The starting design is an antibody Fv that sits against a largely helical face of poly(3-hydroxyalkanoate) depolymerase from Bacillales. All structures and binding effects described here are predictions, not laboratory measurements.

Target sequence: MNRQEITAVIIKNLYEIVPELEGRELRPEDRLSDLGLNSIDRADLISMVMEDLSLLQNQRSQFVGMSSIGELADGFLGKL

Starting design: VH: QVQLVQSGAEVKKPGASVKVSCKASGYTFTKFAINWMRQAPGQGLEWMGWIITSLGVPKYADKFQGRVTFTLDTSISTAYMELSRLRSDDTAVYYCARPLEGSGAYAYWGQGTLVTVSS VL: DVVMTQSPLSLPVTLGQPASISCRSSQSLVSTNGENRLHWYLQKPGQSPQLLIYKASNRASGVPDRFSGSGSGTDFTLKISRVEAEDVGVYYCMQYLGRNKTFGQGTKLEIK

Predicted structure:
């Protein structure tokens, strides 16, 4: 998978966690906190993306410090 | 003004497919998801799914998974819904809708497309 | 899936009198930031649905202030303080918690 495909998976899961984002254009530089995700939502996002990418959940803590869509996409790209 | 204009009514036989178009105007098409709903005669509303217009990524309601396909032609600001293997209980008015900015509320609806499935 | 239950299903009302429609969900619709993921729509005869209330209590643009929404969690109410002839139609609540969006069965409001 390339960065663009991983970004699409992230955005799909963002829409499922914060459906209000259906009315908003999302960009790689958008910070998760500015999109209305609290720490619980960010943990859920990471777990859901990892499930979609077939990554083992035991590596989830490595992504918790990543704050934007682009940072997450780059982090996941490095694990695939 | 935001406007969603759908294709005209269709009559189909069981087992066929139908493709309904939804042409958007009055806003930047790729900034908002397009949602699809249907309503059988005398019945309530049923959500079929959405498509992310900037990415072409669909989400289908579980009931329609495997029978419905959402596609786009962004060059003409148009979304499409194709439903295959039609049955008589697919007879309904089909709607496209766009959310209000900053919410998941469908503020703008197409006029509806009647699809009649009869033998 | 989240089941949405409306009551009553049929609501005959005298012009100028108040009306109240209940919507209940099978699970809480409160988001992690405290907002209720519940919308109300009106479908007038022969028309497409129109948005009335979003996020349980916010009136959409152009909706008269005689319409109000309230409630939280699993129990929501749409009220019309004084019913007008133009209010005739079917009222739907909708949840958008995430996975599958679902509508209530509808409440048909009629003038008696």
């Amino acid at each position: 998978m390339n960065r663009q495909e991983i970004t699409a998976v992230i955005i799909k899961n963002l829409y499922e966690i914060v459906p209000e984002l259906e009315g908003r254009e999302l960009r790689p530089e958008d910070r998760l906190s500015d999109l209305g995700l609290n720490s619980i939502d960010r943990a859920d996002l990471i777990s859901m993306v990892m499930e979609d990418l077939s990554l083992l959940q035991n590596q989830r803590s490595q992504f918790v410090g990543m704050s934007s869509i682009g940072e997450l996409a780059d982090g996941f790209l490095g694990k695939l | 003004q935001v406007q969603l204009v759908q294709s005209g009514a269709e009559v189909k036989k069981p087992g066929a497919s139908v493709k309904v178009s939804c042409k958007a105007s009055g806003y930047t098409f790729t900034k908002f998801a397009i949602n699809w709903m249907r309503q059988a005669p005398g019945q309530g509303l049923e959500w079929m799914g959405w498509i992310i217009t900037s990415l072409g990524v669909p989400k289908y309601a579980d009931k329609f998974q495997g029978r419905v396909t959402f596609t786009l032609d962004t060059s003409i600001s148009t979304a499409y819904m194709e439903l295959s293997r039609l049955r008589s209980d697919d007879t309904a008015v089909y709607y496209c809708a766009r959310p209000l900015e900053g919410s998941g509320a469908y503020a703008y609806w197409g006029q509806g497309t009647l699809v009649t499935v009869s033998s | 899936d989240v089941v949405m239950t409306q009551s009553p299903l049929s609501l005959p009302v005298t012009l100028g009198q108040p009306a109240s429609i209940s919507c209940r969900s099978s699970q809480s619709l409160v988001s992690t930031n405290g907002e209720n993921r519940l919308h109300w729509y009106l479908q007038k005869p022969g028309q497409s649905p129109q948005l009335l209330i979003y996020k349980a209590s916010n009136r959409a643009s152009g909706v008269p202030d005689r319409f109000s929404g309230s409630g939280s969690g699993t129990d929501f109410t749409l009220k019309i303080s004084r019913v007008e002839a133009e209010d005739v139609g079917v009222y739907y609540c909708m949840q958008y918690l995430g996975r599958n969006k679902t509508f209530g069965q509808g409440t048909k409001l009629e003038i008696k």

Residues are numbered sequentially along each chain, and those of the antibody are marked heavy or light. Heavy Ala33, Asn35 and Pro99 and light Lys101 gather around target Glu22. Heavy Trp50 and Ile52 rest on target Tyr15, while heavy Lys59 and light Arg37 form salt bridges with target Glu16 and Glu20, respectively. Each variant is built on the running best, initially this design, and compared with it.

Heavy E101R and G104I, both in CDR-H3, together give a large predicted loss. The original residues only graze the target, heavy Glu101 at Gly23 and heavy Gly104 at Pro19 and Glu20. The variant cannot be placed reliably, so the cause stays open.

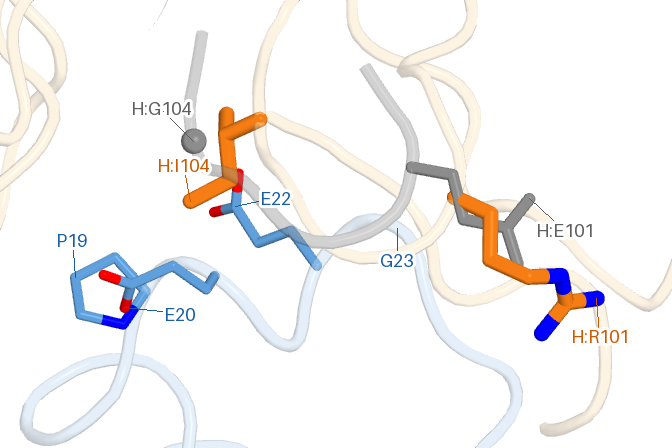
Heavy G104I and E101R near target Pro19, Glu20, Glu22 and Gly23, with old side chains gray, new ones orange and target residues blue. Each close-up shows one of several predicted models, with close polar atoms joined by dashes; a bond that most other predictions lack is treated as absent in the text.

With heavy L55V in CDR-H2, the modelled interface improves, and the replacement is kept. Leucine lies against target Ala8 and Ile11; the shorter valine retains only Ala8, while heavy Ile52 gains contact with target Lys12. Hydrogen bonds and a salt bridge to target Glu22 disappear, however, so the contacts do not readily explain the gain.

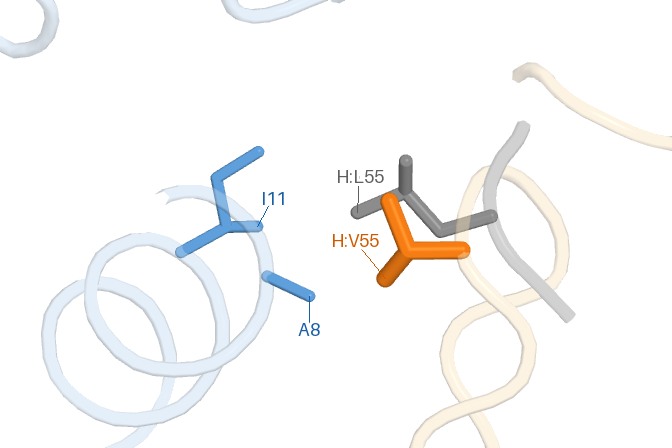
Heavy L55V beside target Ala8 and Ile11.

Heavy G104A is computed to be favorable and joins the running best. Where glycine makes only glancing contact, alanine rests on target Pro19. Heavy Ala33 and Asn35 recover their hydrogen bonds to target Glu22, and heavy Lys31 meets target Glu25. The added methyl group probably fills a small gap and may steady the loop.

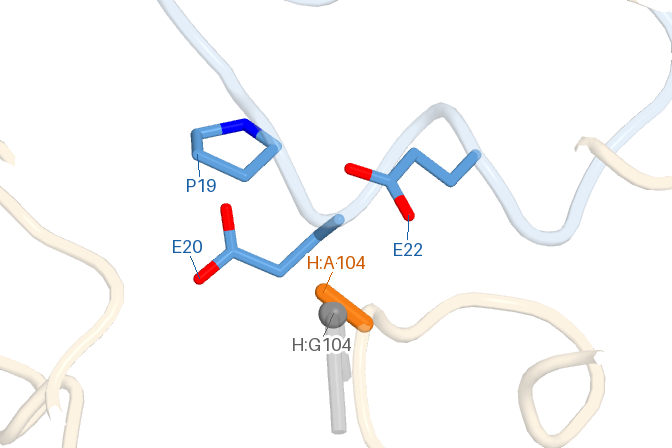
Heavy G104A with target Pro19, Glu20 and Glu22.

Heavy S103T in CDR-H3 leaves the prediction about the same and is set aside. Serine makes backbone hydrogen bonds with target Glu20 and Gly23. Threonine keeps only the latter, and a new contact between heavy Pro99 and target Gly23 may compensate.

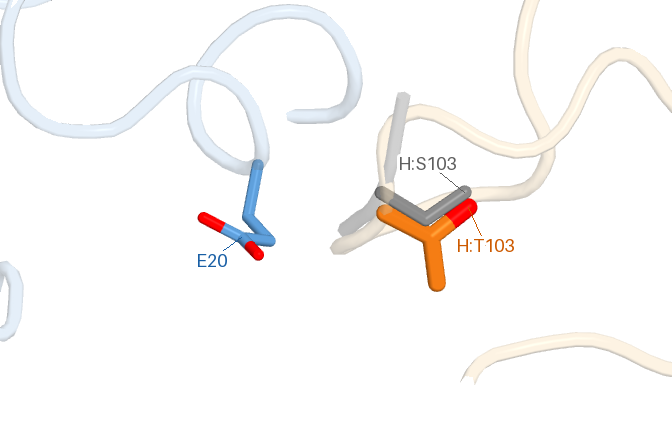
Heavy S103T near target Glu20.

Pairing heavy V55N with heavy S103T brings a predicted gain, and both are carried forward. Asparagine only brushes target Ala8 and Ile11, giving up valine's packing on Ala8. Threonine again keeps just the bond to target Gly23, and the light Thr32 backbone gains a hydrogen bond to target Asn38. Since S103T alone is neutral, the benefit probably comes from V55N or from the combination.

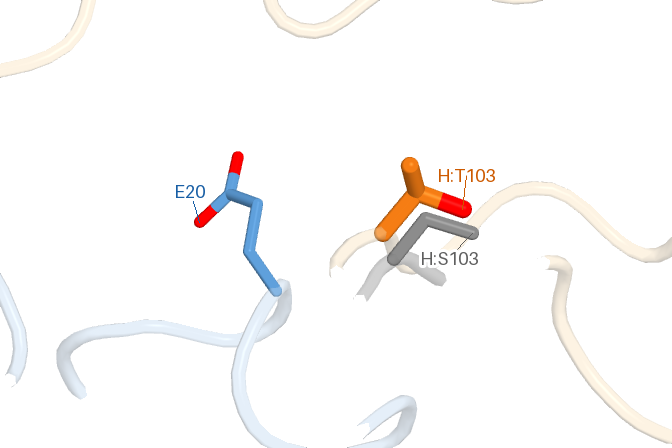
Heavy S103T, one of the paired replacements, near target Glu20.

Light E35I in CDR-L1 improves the modelled interface and is retained. The original glutamate lies close to target Glu20, placing like charges together. Isoleucine scarcely reaches that residue, but light Tyr96 now settles against it. Relief of charge repulsion is a likelier explanation than any packing by isoleucine itself.

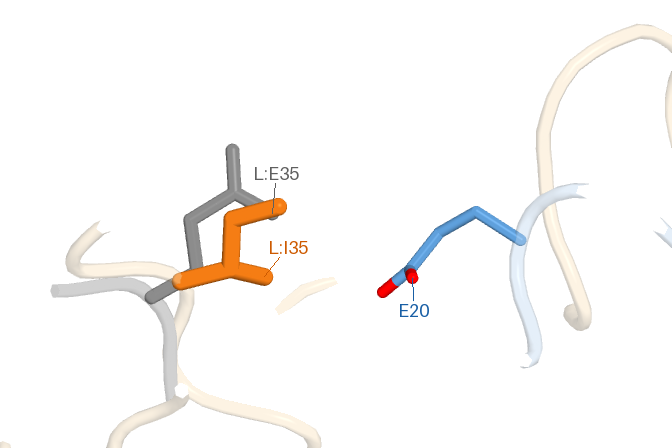
Light E35I beside target Glu20.

Heavy E101D makes no appreciable computed difference and is not kept. Both acids merely skim target Gly23, so shortening the side chain at constant charge appears to disturb little.

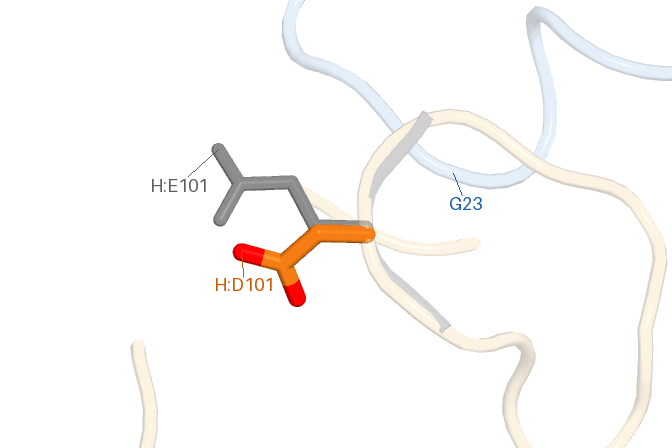
Heavy E101D near target Gly23.

Heavy N35R with heavy E101Q is computed to be strongly unfavorable. In CDR-H1, arginine turns asparagine's hydrogen bond to target Glu22 into a salt bridge, while the glutamine stays peripheral. Despite some new contacts nearby, heavy Ala33 loses its packing on target Tyr15 and its bond to the Glu22 backbone, and heavy Lys31 leaves target Glu25. Arginine may be too long for this site, although the two replacements are not separated.

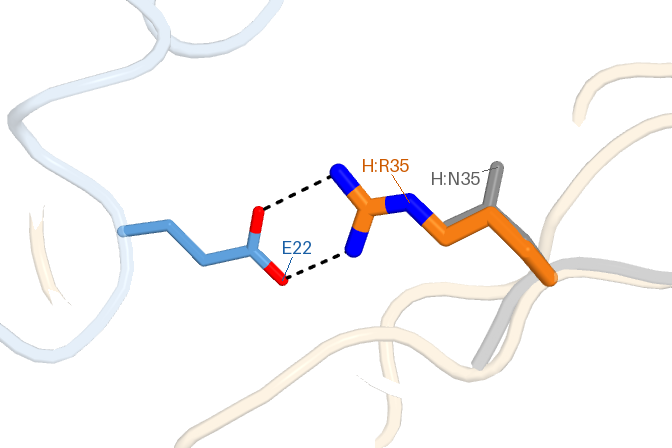
Heavy N35R at target Glu22, with the old binder laid onto the new pose.

Combining heavy T103L and light N33P produces a large predicted loss. Leucine makes backbone hydrogen bonds with target Glu20 and Gly23, as serine does. Proline, lacking asparagine's side-chain amide, forfeits hydrogen bonds to target Asn38 and the Gly36 backbone. Light Thr32 also loses its bond to target Asp41, and light Tyr96 its packing on target Glu20. This suggests damage to CDR-L1, without excluding a part for leucine.

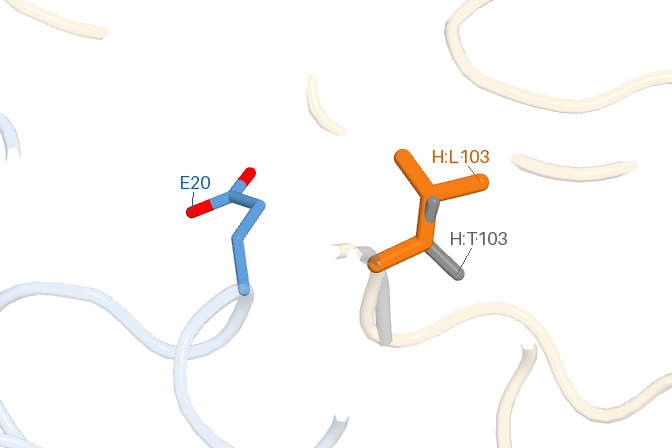
Heavy T103L near target Glu20.

With heavy N35F and A104D, the modelled interface deteriorates sharply. The replaced asparagine bonds to target Glu22 and the alanine lies on target Pro19, but no dependable pose emerges for the variant. Crowding by phenylalanine and repulsion between aspartate and the target's glutamates are both plausible.

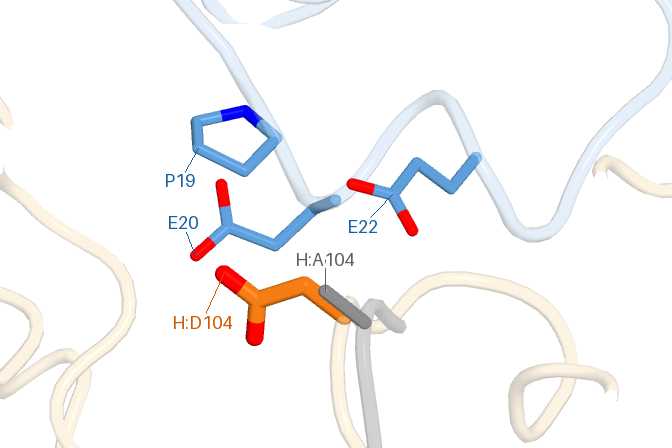
Heavy A104D near target Pro19, Glu20 and Glu22, with the variant laid onto the earlier design's pose.

Heavy N35H together with light I35L is computed to be unfavorable. Histidine preserves a hydrogen bond to target Glu22, and leucine meets target Glu20 more fully than isoleucine does. New contacts form around target Glu22 and Gly23, yet heavy Lys31 and Ala33 suffer the same losses as in the N35R variant. The repeated pattern suggests that a larger residue at heavy position 35 displaces its neighbors.

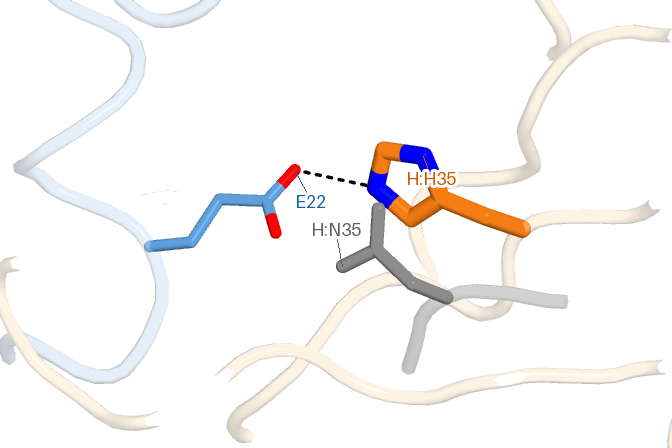
Heavy N35H at target Glu22.

Heavy L100N in CDR-H3 is roughly neutral in the prediction, so the running best stands. Neither side chain does more than graze target Gly23, which may explain why the change in polarity matters so little.

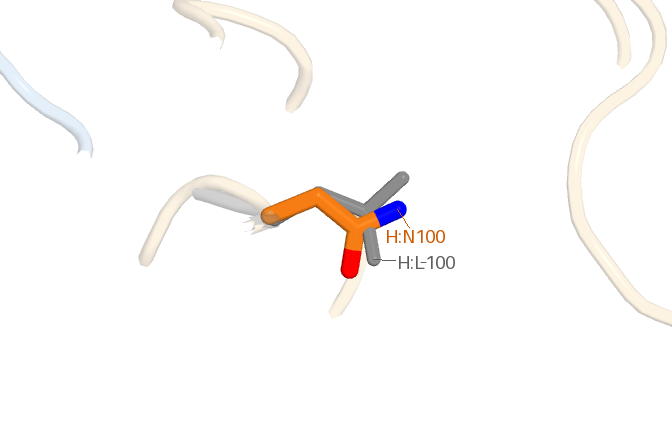
Heavy L100N, with no target residue close enough to be drawn.

A large predicted loss follows heavy I52Q in CDR-H2. Isoleucine nestles against target Ile11, Lys12 and Tyr15, whereas glutamine keeps only Ile11 and Tyr15. Its flexible, polar side chain is probably a poor match for this largely nonpolar stretch of helix.

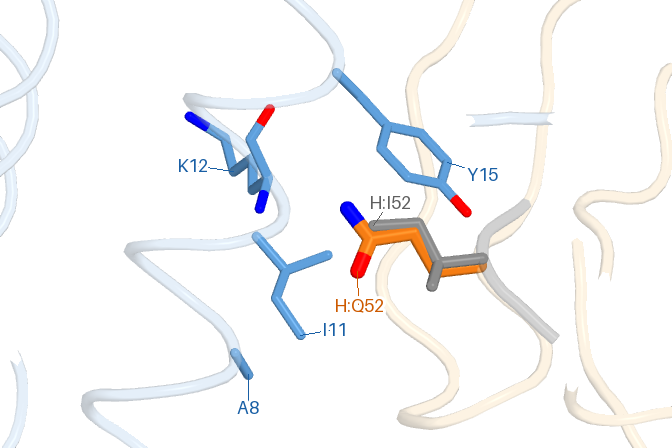
Heavy I52Q among target Ala8, Ile11, Lys12 and Tyr15.

Heavy I52W makes the modelled interface deteriorate severely. Tryptophan keeps target Ile11 but trades Lys12 and Tyr15 for Arg24, Glu25 and Leu26. Heavy Val57 shifts from target Lys12 to Ala8, and heavy Ala33 and Lys59 lose packing on target Tyr15 and Glu16. Taken with the glutamine result, this implies that the site needs the proper size as well as hydrophobicity.

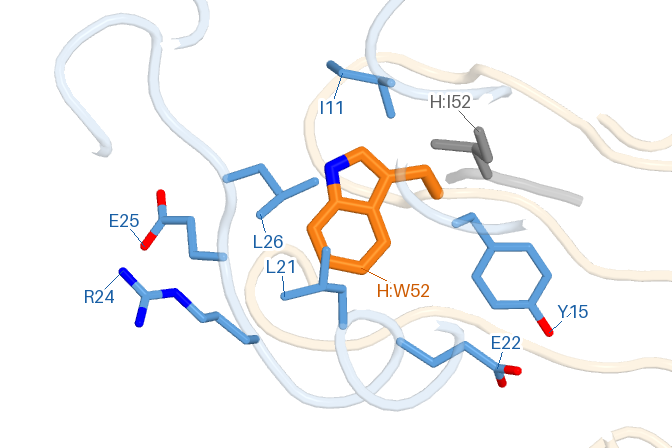
Heavy I52W with target Ile11, Tyr15, Leu21, Glu22, Arg24, Glu25 and Leu26.

Light A60Y in CDR-L2 has essentially no computed effect and is not adopted. Neither alanine nor tyrosine makes lasting contact with the target.

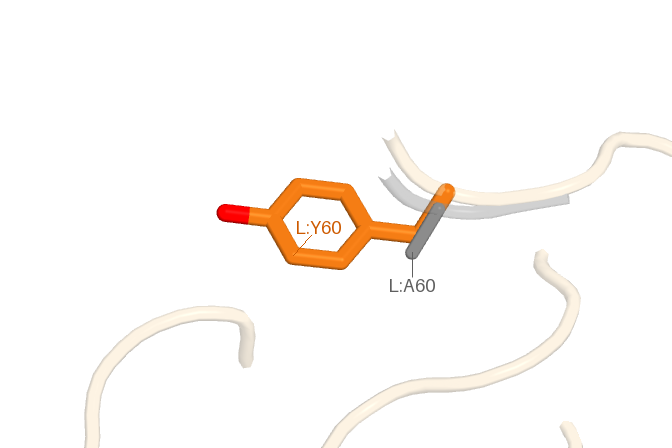
Light A60Y, with no target residue near enough to be drawn.

With heavy V57L in CDR-H2, the prediction stays about level and the running best is unchanged. Leucine keeps valine's contact with target Lys12 and adds Ala8, while heavy Trp50 also reaches target Lys12. Additional contacts therefore need not bring a predicted gain.

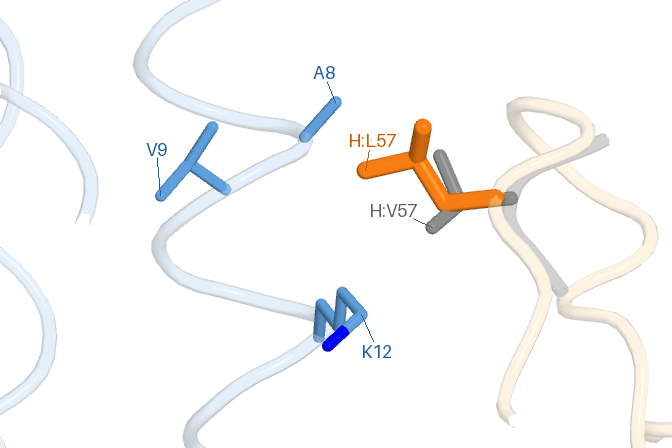
Heavy V57L beside target Ala8, Val9 and Lys12.

The best design overall carries heavy L55N, S103T and G104A and light E35I. It shows a large predicted gain over the start, and its interface is modelled with confidence.

Final design: VH: QVQLVQSGAEVKKPGASVKVSCKASGYTFTKFAINWMRQAPGQGLEWMGWIITSNGVPKYADKFQGRVTFTLDTSISTAYMELSRLRSDDTAVYYCARPLEGTAAYAYWGQGTLVTVSS VL: DVVMTQSPLSLPVTLGQPASISCRSSQSLVSTNGINRLHWYLQKPGQSPQLLIYKASNRASGVPDRFSGSGSGTDFTLKISRVEAEDVGVYYCMQYLGRNKTFGQGTKLEIK

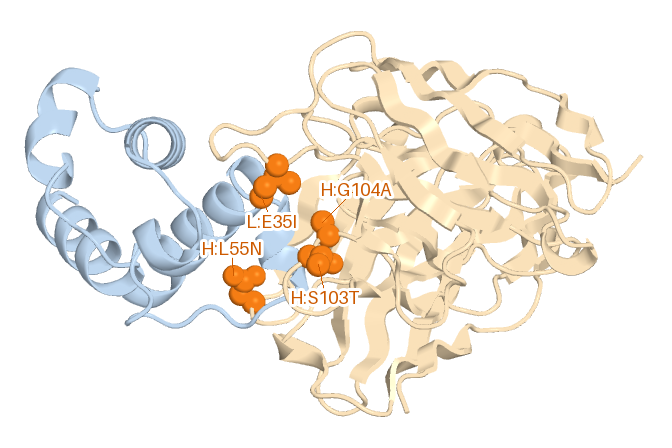
The final complex, with the target pale blue, the binder pale orange and side chains that differ from the start as orange spheres.

Against this target, the predictions favor closely fitted nonpolar packing surrounded by polar partners. Heavy Ile52 supplies a medium-sized hydrophobic side chain for target Ile11, Lys12 and Tyr15, supported by heavy Trp50 and Val57. A small alanine at heavy position 104 suits target Pro19, whereas heavy position 55 needs no large hydrophobic group.

The target's glutamates are best met by positive charges and hydrogen-bond donors: heavy Lys59 for Glu16, light Arg37 and Tyr96 for Glu20, and light Lys101, compact heavy Asn35 and the heavy Ala33 backbone for Glu22. Light Thr32 and Asn33 provide short polar side chains for target Gly36, Asn38 and Asp41, while the CDR-H3 backbone holds target Gly23.

The predictions disfavor glutamate at light position 35 and a polar or oversized residue at heavy position 52. Paired replacements also argue, less directly, against enlarging heavy Asn35, placing bulk or negative charge at heavy position 104, or putting proline at light position 33.